A phenylalanine juts from a helix of the Spx/MgsR family RNA polymerase-binding regulatory protein of Lactococcus garvieae, offering a nonpolar foothold to an 80-residue minibinder. The structures here are computed, and every binding effect is a prediction drawn from them, not a measurement.

Target sequence: MIKIYTTSSASSRKAIDWLVSHNLNFKEINWKSHSMTMEEFFKILSLTEKGISEIISKKCLAYHTFSTSLNNLTLEEVFMCVQAQKALLRVPLIFDEHHLQVGFNSDDIRQFIPREVRKVKRNY

Starting binder: SLEEIIREVAEELAEILASQLNIRLSSEEIFAIILSLAQEPEVREEVEEVERGEPSAEARREMRRIFRIYLYEYLLEQSQ

Here is the predicted structure of the unmutated complex.
């Protein structure tokens, strides 16, 4: 199941419009009002290749303080910082069981299109 | 080989976990954890399906993803 964390931004709207236009099933989650679980946080981290740096906004006022203290925070503290300072998370954030897309990119988001042809051994 | 893939993942994760999550596990410790997880029936079946179902290069990418996911799940369980 595709999940997308959104805000009122233009890039969030573009991501939603893309998913709708491709008839993909997804759950839209308003990030500003969402209480992310530790399980969700770990799931998102597990989908990154370079770790939390992929999902953190460098434009956020809190970024400098967050980045300099990162080495001294426990895993739970990192989670709490992101939860408490919603601007830290890059949105839209799009993910499912196996894929992650941070921000909207019209080429990369295609990874969420089911490829029955790529699973040819199962059905074809 | 599977051990080579696990070693690659363990080396990458050792740096990421230490620098970003303050989790001080050596690449050798992470390798041992992932190797043990890979012997669990559920994980073995998932890895074997990937090996049978994909070309070699894609299979390696998918196996690395599987190992990252299961290591993070292990770490979450340890943190409660």
């Amino acid at each position: 199941m595709i999940k997308i964390y959104t805000t009122s931004s233009a890039s969030s709207r573009k991501a939603i419009d893309w998913l709708v236009s491709h008839n993909l099933n997804f759950k839209e989650i308003n990030w500003k009002s969402h209480s992310m679980t530790m399980e969700e946080f770990f799931k998102i981290l597990s989908l990154t290749e370079k770790g939390i740096s992929e999902i953190i906004s460098k434009k956020c006022l809190a970024y400098h303080t967050f980045s300099t203290s990162l080495n001294n925070l426990t895993l739970e503290e990192v989670f709490m910082c992101v939860q408490a300072q919603k601007a830290l998370l890059r949105v839209p954030l799009i993910f499912d069981e196996h894929h992650l897309q941070v921000g909207f990119n019209s080429d990369d988001i295609r990874q969420f299109i089911p490829r029955e042809v790529r699973k040819v051994k199962r059905n074809y | 080989s599977l051990e080579e893939i696990i070693r690659e993942v363990a080396e990458e994760l050792a740096e990421i976990l230490a620098s970003q999550l303050n989790i001080r596990l050596s690449s050798e410790e992470i390798f041992a954890i992932i190797l043990s997880l890979a012997q669990e029936p559920e994980v073995r079946e998932e890895v074997e399906e990937v090996e049978r179902g994909e070309p070699s290069a894609e299979a390696r990418r998918e196996m690395r993803r599987i190992f990252r996911i299961y290591l993070y799940e292990y770490l979450l369980e340890q943190s409660q």

Each candidate makes replacements in the parent sequence, the best binder so far, which is initially the starting binder.

## Candidate 1: R52E/R68I

Imagine a binder that differs from the parent sequence only by R52E/R68I. How does its affinity compare?

Result: Predicted affinity is lower, so the parent stays. Binder Arg68, in helix 4, hydrogen-bonds to the backbone of target Thr48 and rests against Glu49, while binder Arg52 has no lasting contact. The candidate cannot be placed reliably. Isoleucine cannot supply that hydrogen bond, but either replacement could be responsible.

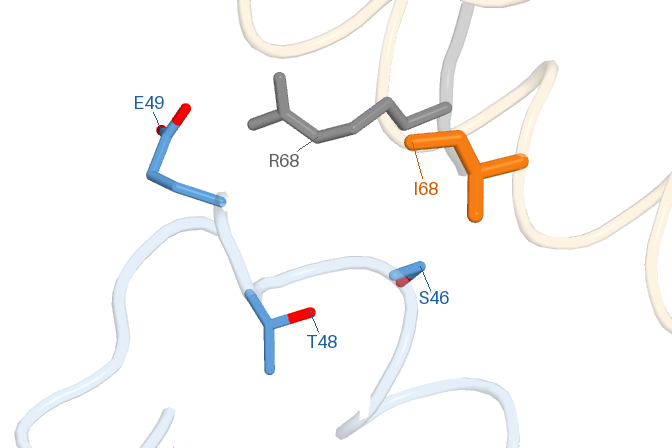
R68I beside target Ser46, Thr48 and Glu49, with the old side chain gray, the new one orange and target residues blue. The close-ups each come from a single predicted structure, whose polar contacts are dashed; the description keeps to bonds found in a majority of the models.

## Candidate 2: R64K

Does R64K make this a weaker binder?

Result: No, it is predicted to be stronger, and it becomes the parent sequence. Neither arginine nor lysine at this helix 4 position touches the target steadily, so the contacts do not explain the gain.

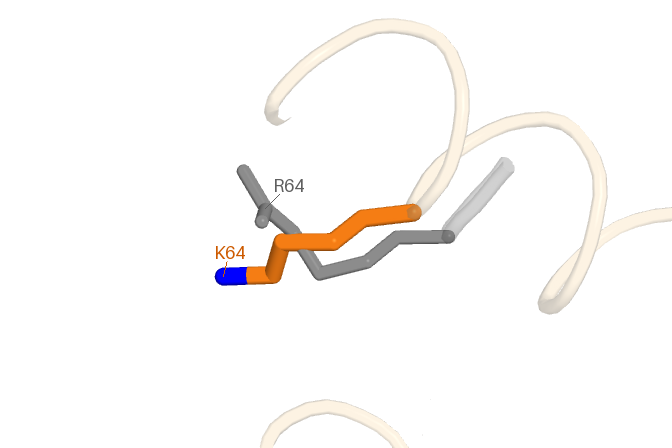
R64K, with no target residue near enough to draw.

## Candidate 3: Q20Y

Rank Q20Y against the parent sequence: which binds more strongly?

Result: The parent, by a wide predicted margin. Binder Gln20, in helix 1, hydrogen-bonds to the backbones of target Lys50 and Ile52 and nestles against Gly51, Ile52 and Leu70. With tyrosine, no dependable binding arrangement emerges. A bulky ring probably cannot reproduce the slender amide's bonds.

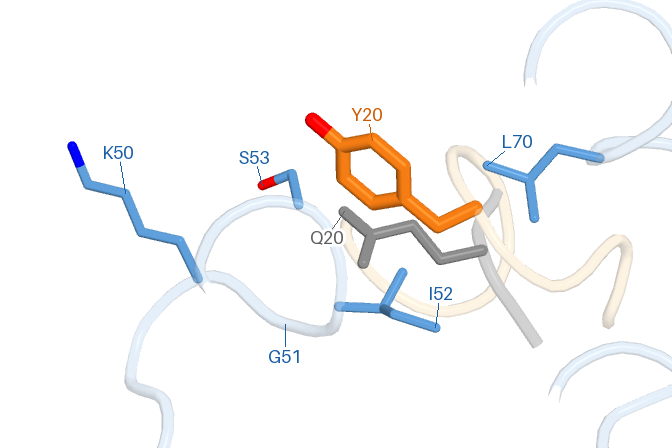
Q20Y beside target Lys50, Gly51, Ile52 and Leu70.

## Candidate 4: Y72E

Suppose the only change is Y72E. What happens to affinity?

Result: Computed affinity falls sharply, and the replacement is dropped. Binder Tyr72, in helix 4, lies against target Phe42, the jutting phenylalanine, along with Leu45 and Ser46. The candidate's placement is uncertain, plausibly because a charged carboxylate suits this largely nonpolar patch poorly.

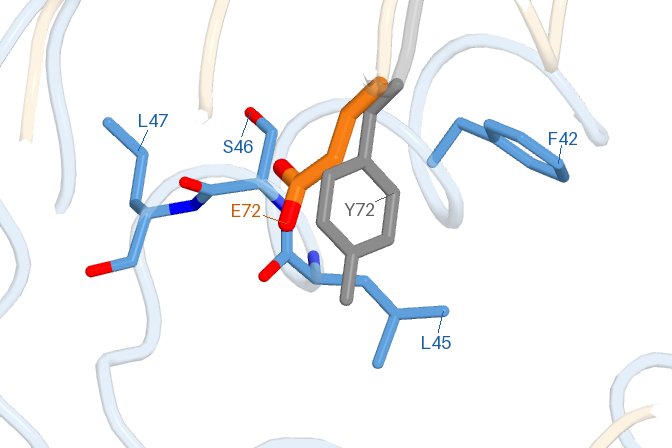
Y72E laid onto the parent's pose, beside target Phe42, Leu45, Ser46 and Leu47.

## Candidate 5: L21I/G53E

Would L21I/G53E weaken binding?

Result: Yes, binding is predicted to weaken, and the parent stays. Binder loop residue Leu21 meets target Leu45 and Leu75, while binder Gly53 grazes target Arg115 and Lys119. The candidate has no reliable pose. Isoleucine's branching near the backbone may spoil the fit, though its effect is not isolated.

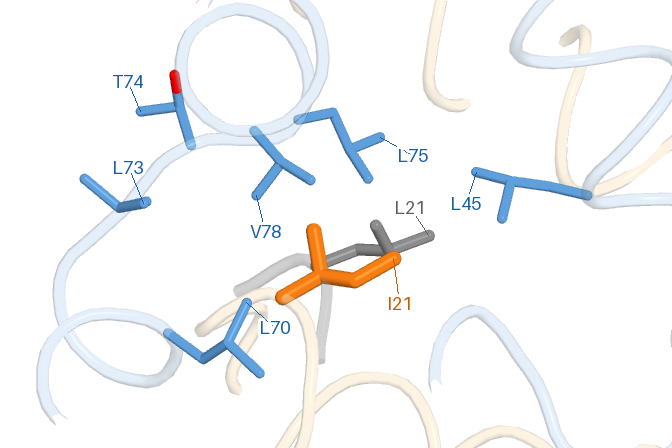
L21I among target Leu45, Leu70, Leu75 and Val78.

## Candidate 6: L21F/E58R

Which binds more strongly, L21F/E58R or the parent sequence?

Result: The candidate is predicted to be stronger, and both replacements carry forward. Binder Phe21 keeps leucine's contacts with target Leu45 and Leu75 and also reaches Ile52 and Val78. Binder position 58 has no steady contact before or after. Fuller packing of this hydrophobic pocket is a likely, though unproven, reason.

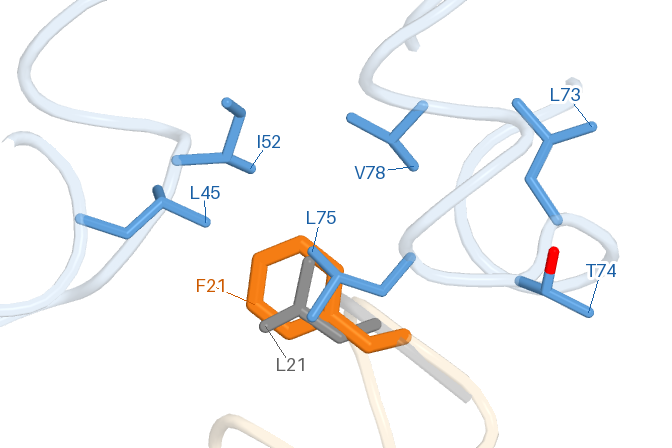
L21F among target Leu45, Ile52, Leu75 and Val78.

## Candidate 7: R65K/L75A

Picture the parent sequence with R65K/L75A. How does affinity compare?

Result: Modeled affinity is far lower, and neither replacement is kept. Binder Arg65 leans on target His98 and hydrogen-bonds to its backbone, while binder Leu75 brushes target Phe42. No convincing complex forms. Lysine may lack arginine's reach and bonding geometry, but shrinking the leucine could also matter.

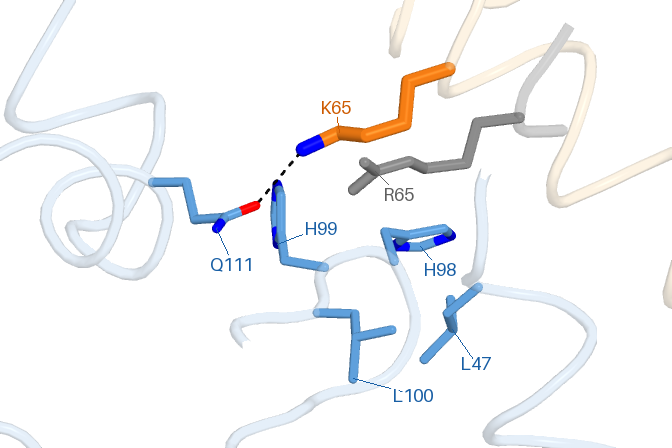
R65K near target Leu47, His98, His99 and Leu100.

## Candidate 8: Q20I

Is the binder weaker with Q20I?

Result: Yes, far weaker by prediction, so binder Gln20 stays. Isoleucine has no side-chain group to replace the hydrogen bonds to the backbones of target Lys50 and Ile52, and the candidate's position is uncertain. Nonpolar bulk seems a poor substitute here.

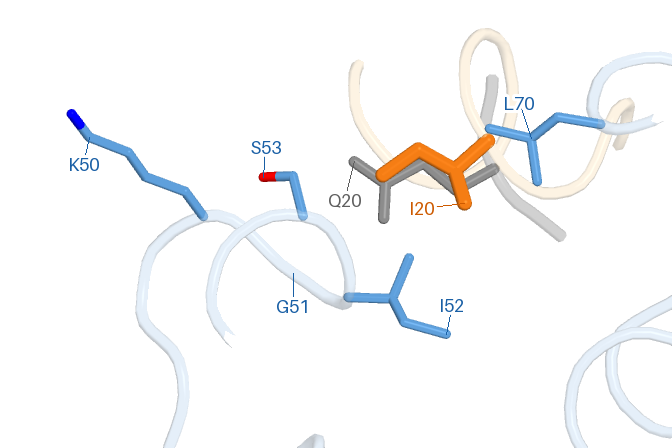
Q20I beside target Lys50, Gly51, Ile52 and Leu70.

## Candidate 9: V50L/G53A

Rank V50L/G53A against the parent sequence: which holds the target better?

Result: The parent is predicted to bind more strongly and stays. Binder position 50 has no steady contact either way, and Ala53 loses glycine's faint touch on target Arg115. Binder Tyr72 also loses contact with target Phe42, suggesting an indirect shift at the interface.

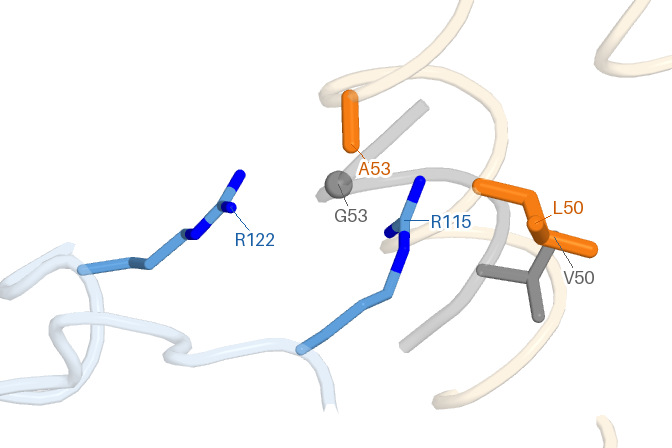
G53A and V50L, with target Arg115 and Arg122.

## Candidate 10: E46R

Imagine E46R as the sole difference. Where does affinity go?

Result: Predicted affinity drops steeply, and the parent stays. Binder Glu46, in helix 3, only skims target His98, and arginine makes no lasting contact. The charge reversal may matter, but the contacts do not explain so large a loss.

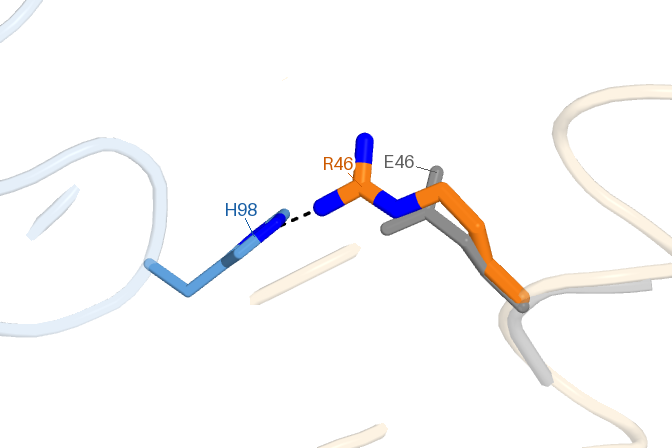
E46R near target His98.

## Candidate 11: Q20H/E54D

Does Q20H/E54D loosen the binder's hold?

Result: Yes, computed binding is much weaker, and both are dropped. In the parent, binder Gln20 bonds to the target backbone at Lys50 and Ile52, and binder Glu54 forms a salt bridge with target Arg115. The candidate cannot be positioned confidently. Histidine may miss the amide's geometry, and the shorter aspartate may not reach its partner.

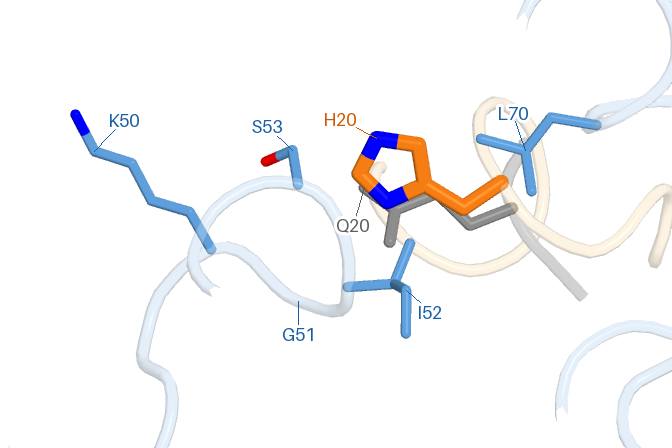
Q20H beside target Lys50, Gly51, Ile52 and Leu70.

## Candidate 12: F21V/G53I/E73R

Between F21V/G53I/E73R and the parent sequence, which binds more strongly?

Result: The candidate, according to the prediction, and all three replacements carry forward. Binder Val21 retains only target Leu75 from phenylalanine's contacts, binder Ile53 has no steady partner, and binder Arg73 approaches the like-charged target Lys43. Binder Glu54 loses its salt bridge, and Gln20 its packing against target Ile52.

In exchange, binder Gln20 bonds to the backbone of target Ser53, while binder Asn22 gains a backbone hydrogen bond with target Asn71 and contact with Asn72. These gains may outweigh the losses, but no single replacement can be credited.

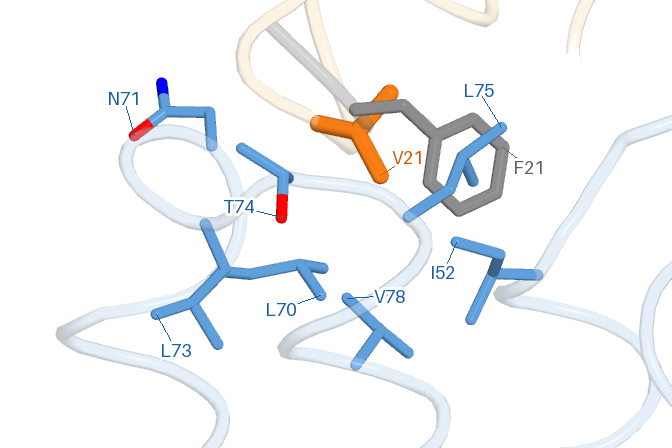
F21V among target Ile52, Asn71, Leu75 and Val78.

## Candidate 13: N22Q/E29Q

Consider a version carrying N22Q/E29Q. How does its affinity compare?

Result: Expected affinity is lower, so the parent stays. Binder Gln22 keeps asparagine's contacts with target Asn72 and Leu73 but loses the backbone bond to Asn71. Binder Gln20, Ile23 and Arg24 lose contacts with target Ser53, Leu75 and Asn71, respectively. Binder position 29 has no steady contact either way, so a disturbed loop is the likelier cause.

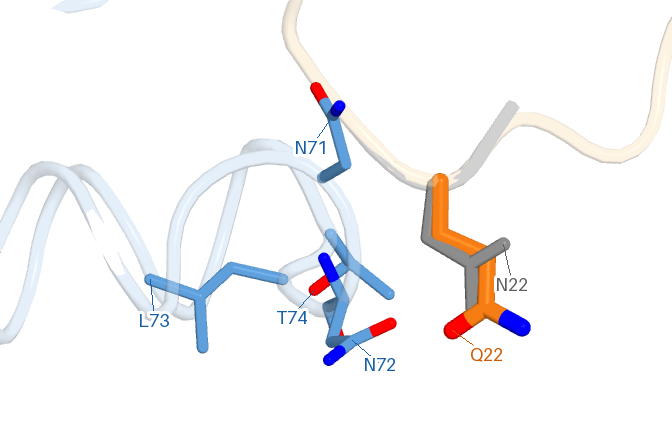
N22Q beside target Asn71, Asn72, Leu73 and Thr74.

## Candidate 14: V21F/L76Y

Might V21F/L76Y make a weaker binder?

Result: No, it is predicted to be far stronger, and it becomes the parent sequence. Binder Phe21 adds target Leu45 and Val78 to valine's contact with Leu75. Binder Tyr76 keeps leucine's contacts with target Met38 and Phe42, trading Glu39 for Glu76.

Elsewhere, binder Ile16, Gln20 and Glu62 gain contacts with target Gly51, Ile52 and His98, respectively, although binder Asn22 loses its backbone bonds and Gln20 its bond to target Ser53. The rings probably cover nonpolar surface more fully, but their shares cannot be separated.

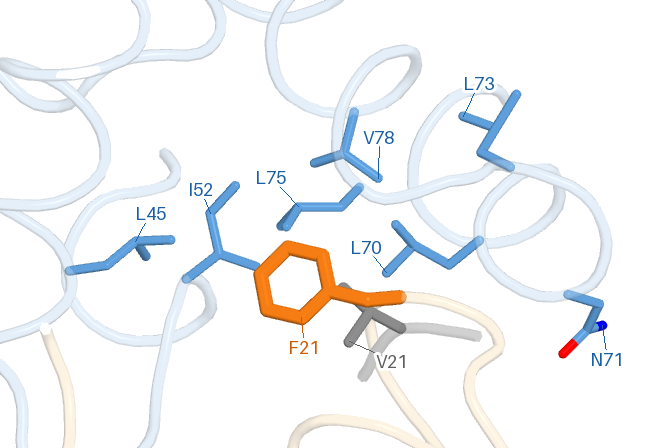
V21F among target Leu45, Ile52, Leu75 and Val78.

## Candidate 15: I69V

Rank I69V against the parent sequence: which is stronger?

Result: Neither, as predicted binding is about equal, and the parent stays. Both side chains touch target Phe42, Lys43 and Ser46, so isoleucine's extra carbon seems dispensable. Binder Glu54 gains a hydrogen bond with target Arg115, while binder Arg58 and Arg73 approach positive target residues.

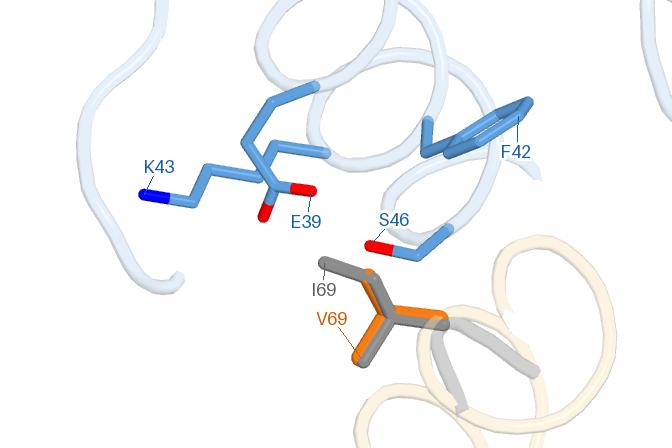
I69V beside target Glu39, Phe42, Lys43 and Ser46.

## Candidate 16: Y76H

If only Y76H is changed, how does affinity compare?

Result: Computed affinity is roughly unchanged, and binder Tyr76 stays. Histidine likewise rests against target Met38, Phe42 and Glu76, adding a hydrogen bond to Glu76. Either ring appears adequate, and the new bond may merely replace one to water.

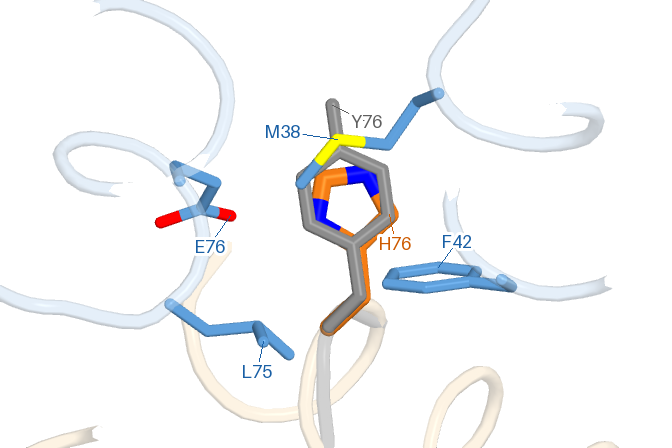
Y76H beside target Met38, Phe42, Leu75 and Glu76.

## Candidate 17: F21Y/R58L

Does F21Y/R58L weaken binding?

Result: Yes, modeled binding is weaker, and the parent stays. Binder Tyr21 keeps target Leu45 and Leu75 and meets Ile52, hydrogen-bonding to its backbone, but loses Val78. Binder Ile16 loses target Gly51, and binder Leu58 lacks arginine's close approach to target Arg115. A hydroxyl may unsettle the pocket, though the second replacement clouds that inference.

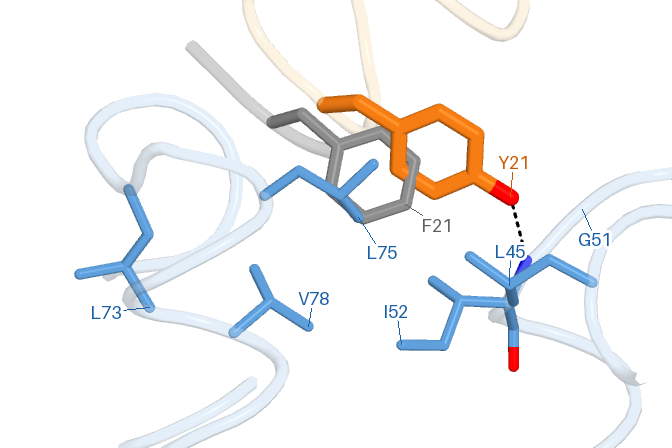
F21Y among target Leu45, Ile52, Leu75 and Val78.

## Candidate 18: R58M

Which binds more strongly, R58M or the parent sequence?

Result: They look equivalent in the prediction, so the parent stays. Binder Arg58 sits near the like-charged target Arg115, whereas methionine packs against it. That repulsion apparently costs little.

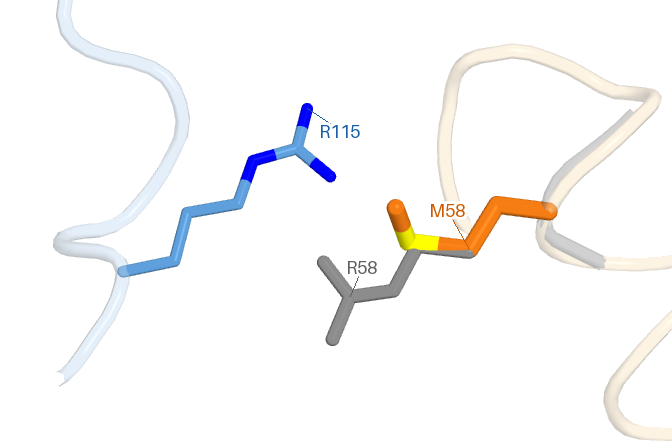
R58M beside target Arg115.

## The overall best

Candidate 14 is the best design, predicted to bind far more strongly than the start. It carries L21F/G53I/E58R/R64K/E73R/L76Y.

Final sequence: SLEEIIREVAEELAEILASQFNIRLSSEEIFAIILSLAQEPEVREEVEEVERIEPSARARREMKRIFRIYLYRYLYEQSQ

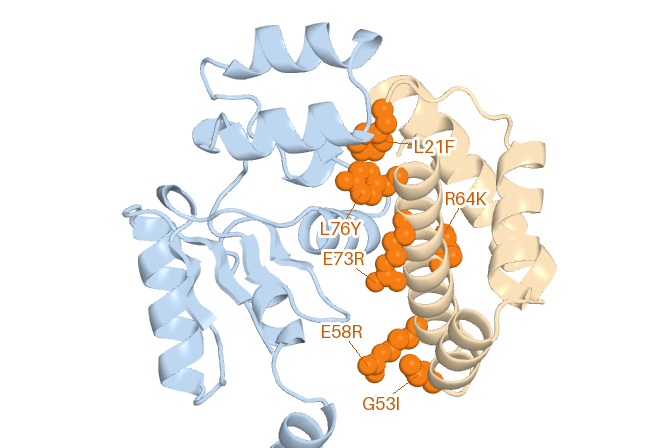
The final complex, with the target pale blue, the binder pale orange and side chains that differ from the start as orange spheres.

## What this target wants

The predictions favor glutamine at binder position 20, bonding to the backbone of target Lys50 and Ile52. Next door they favor Phe21 against target Leu45, Leu75 and Val78, although valine also appears in an improved candidate and this position is never changed alone.

Along binder helix 4, they favor covering target Phe42 with isoleucine or valine at 69, tyrosine at 72, and tyrosine or histidine at 76. Binder Arg65 and Arg68 add hydrogen bonds to the target backbone, while binder position 58 accepts arginine or methionine.

They disfavor replacing binder Gln20, or placing glutamate at 72 or arginine at 46. Less certainly, because the replacements come in pairs, they disfavor isoleucine or tyrosine at 21 and changes to binder Asn22, Arg65 or Arg68.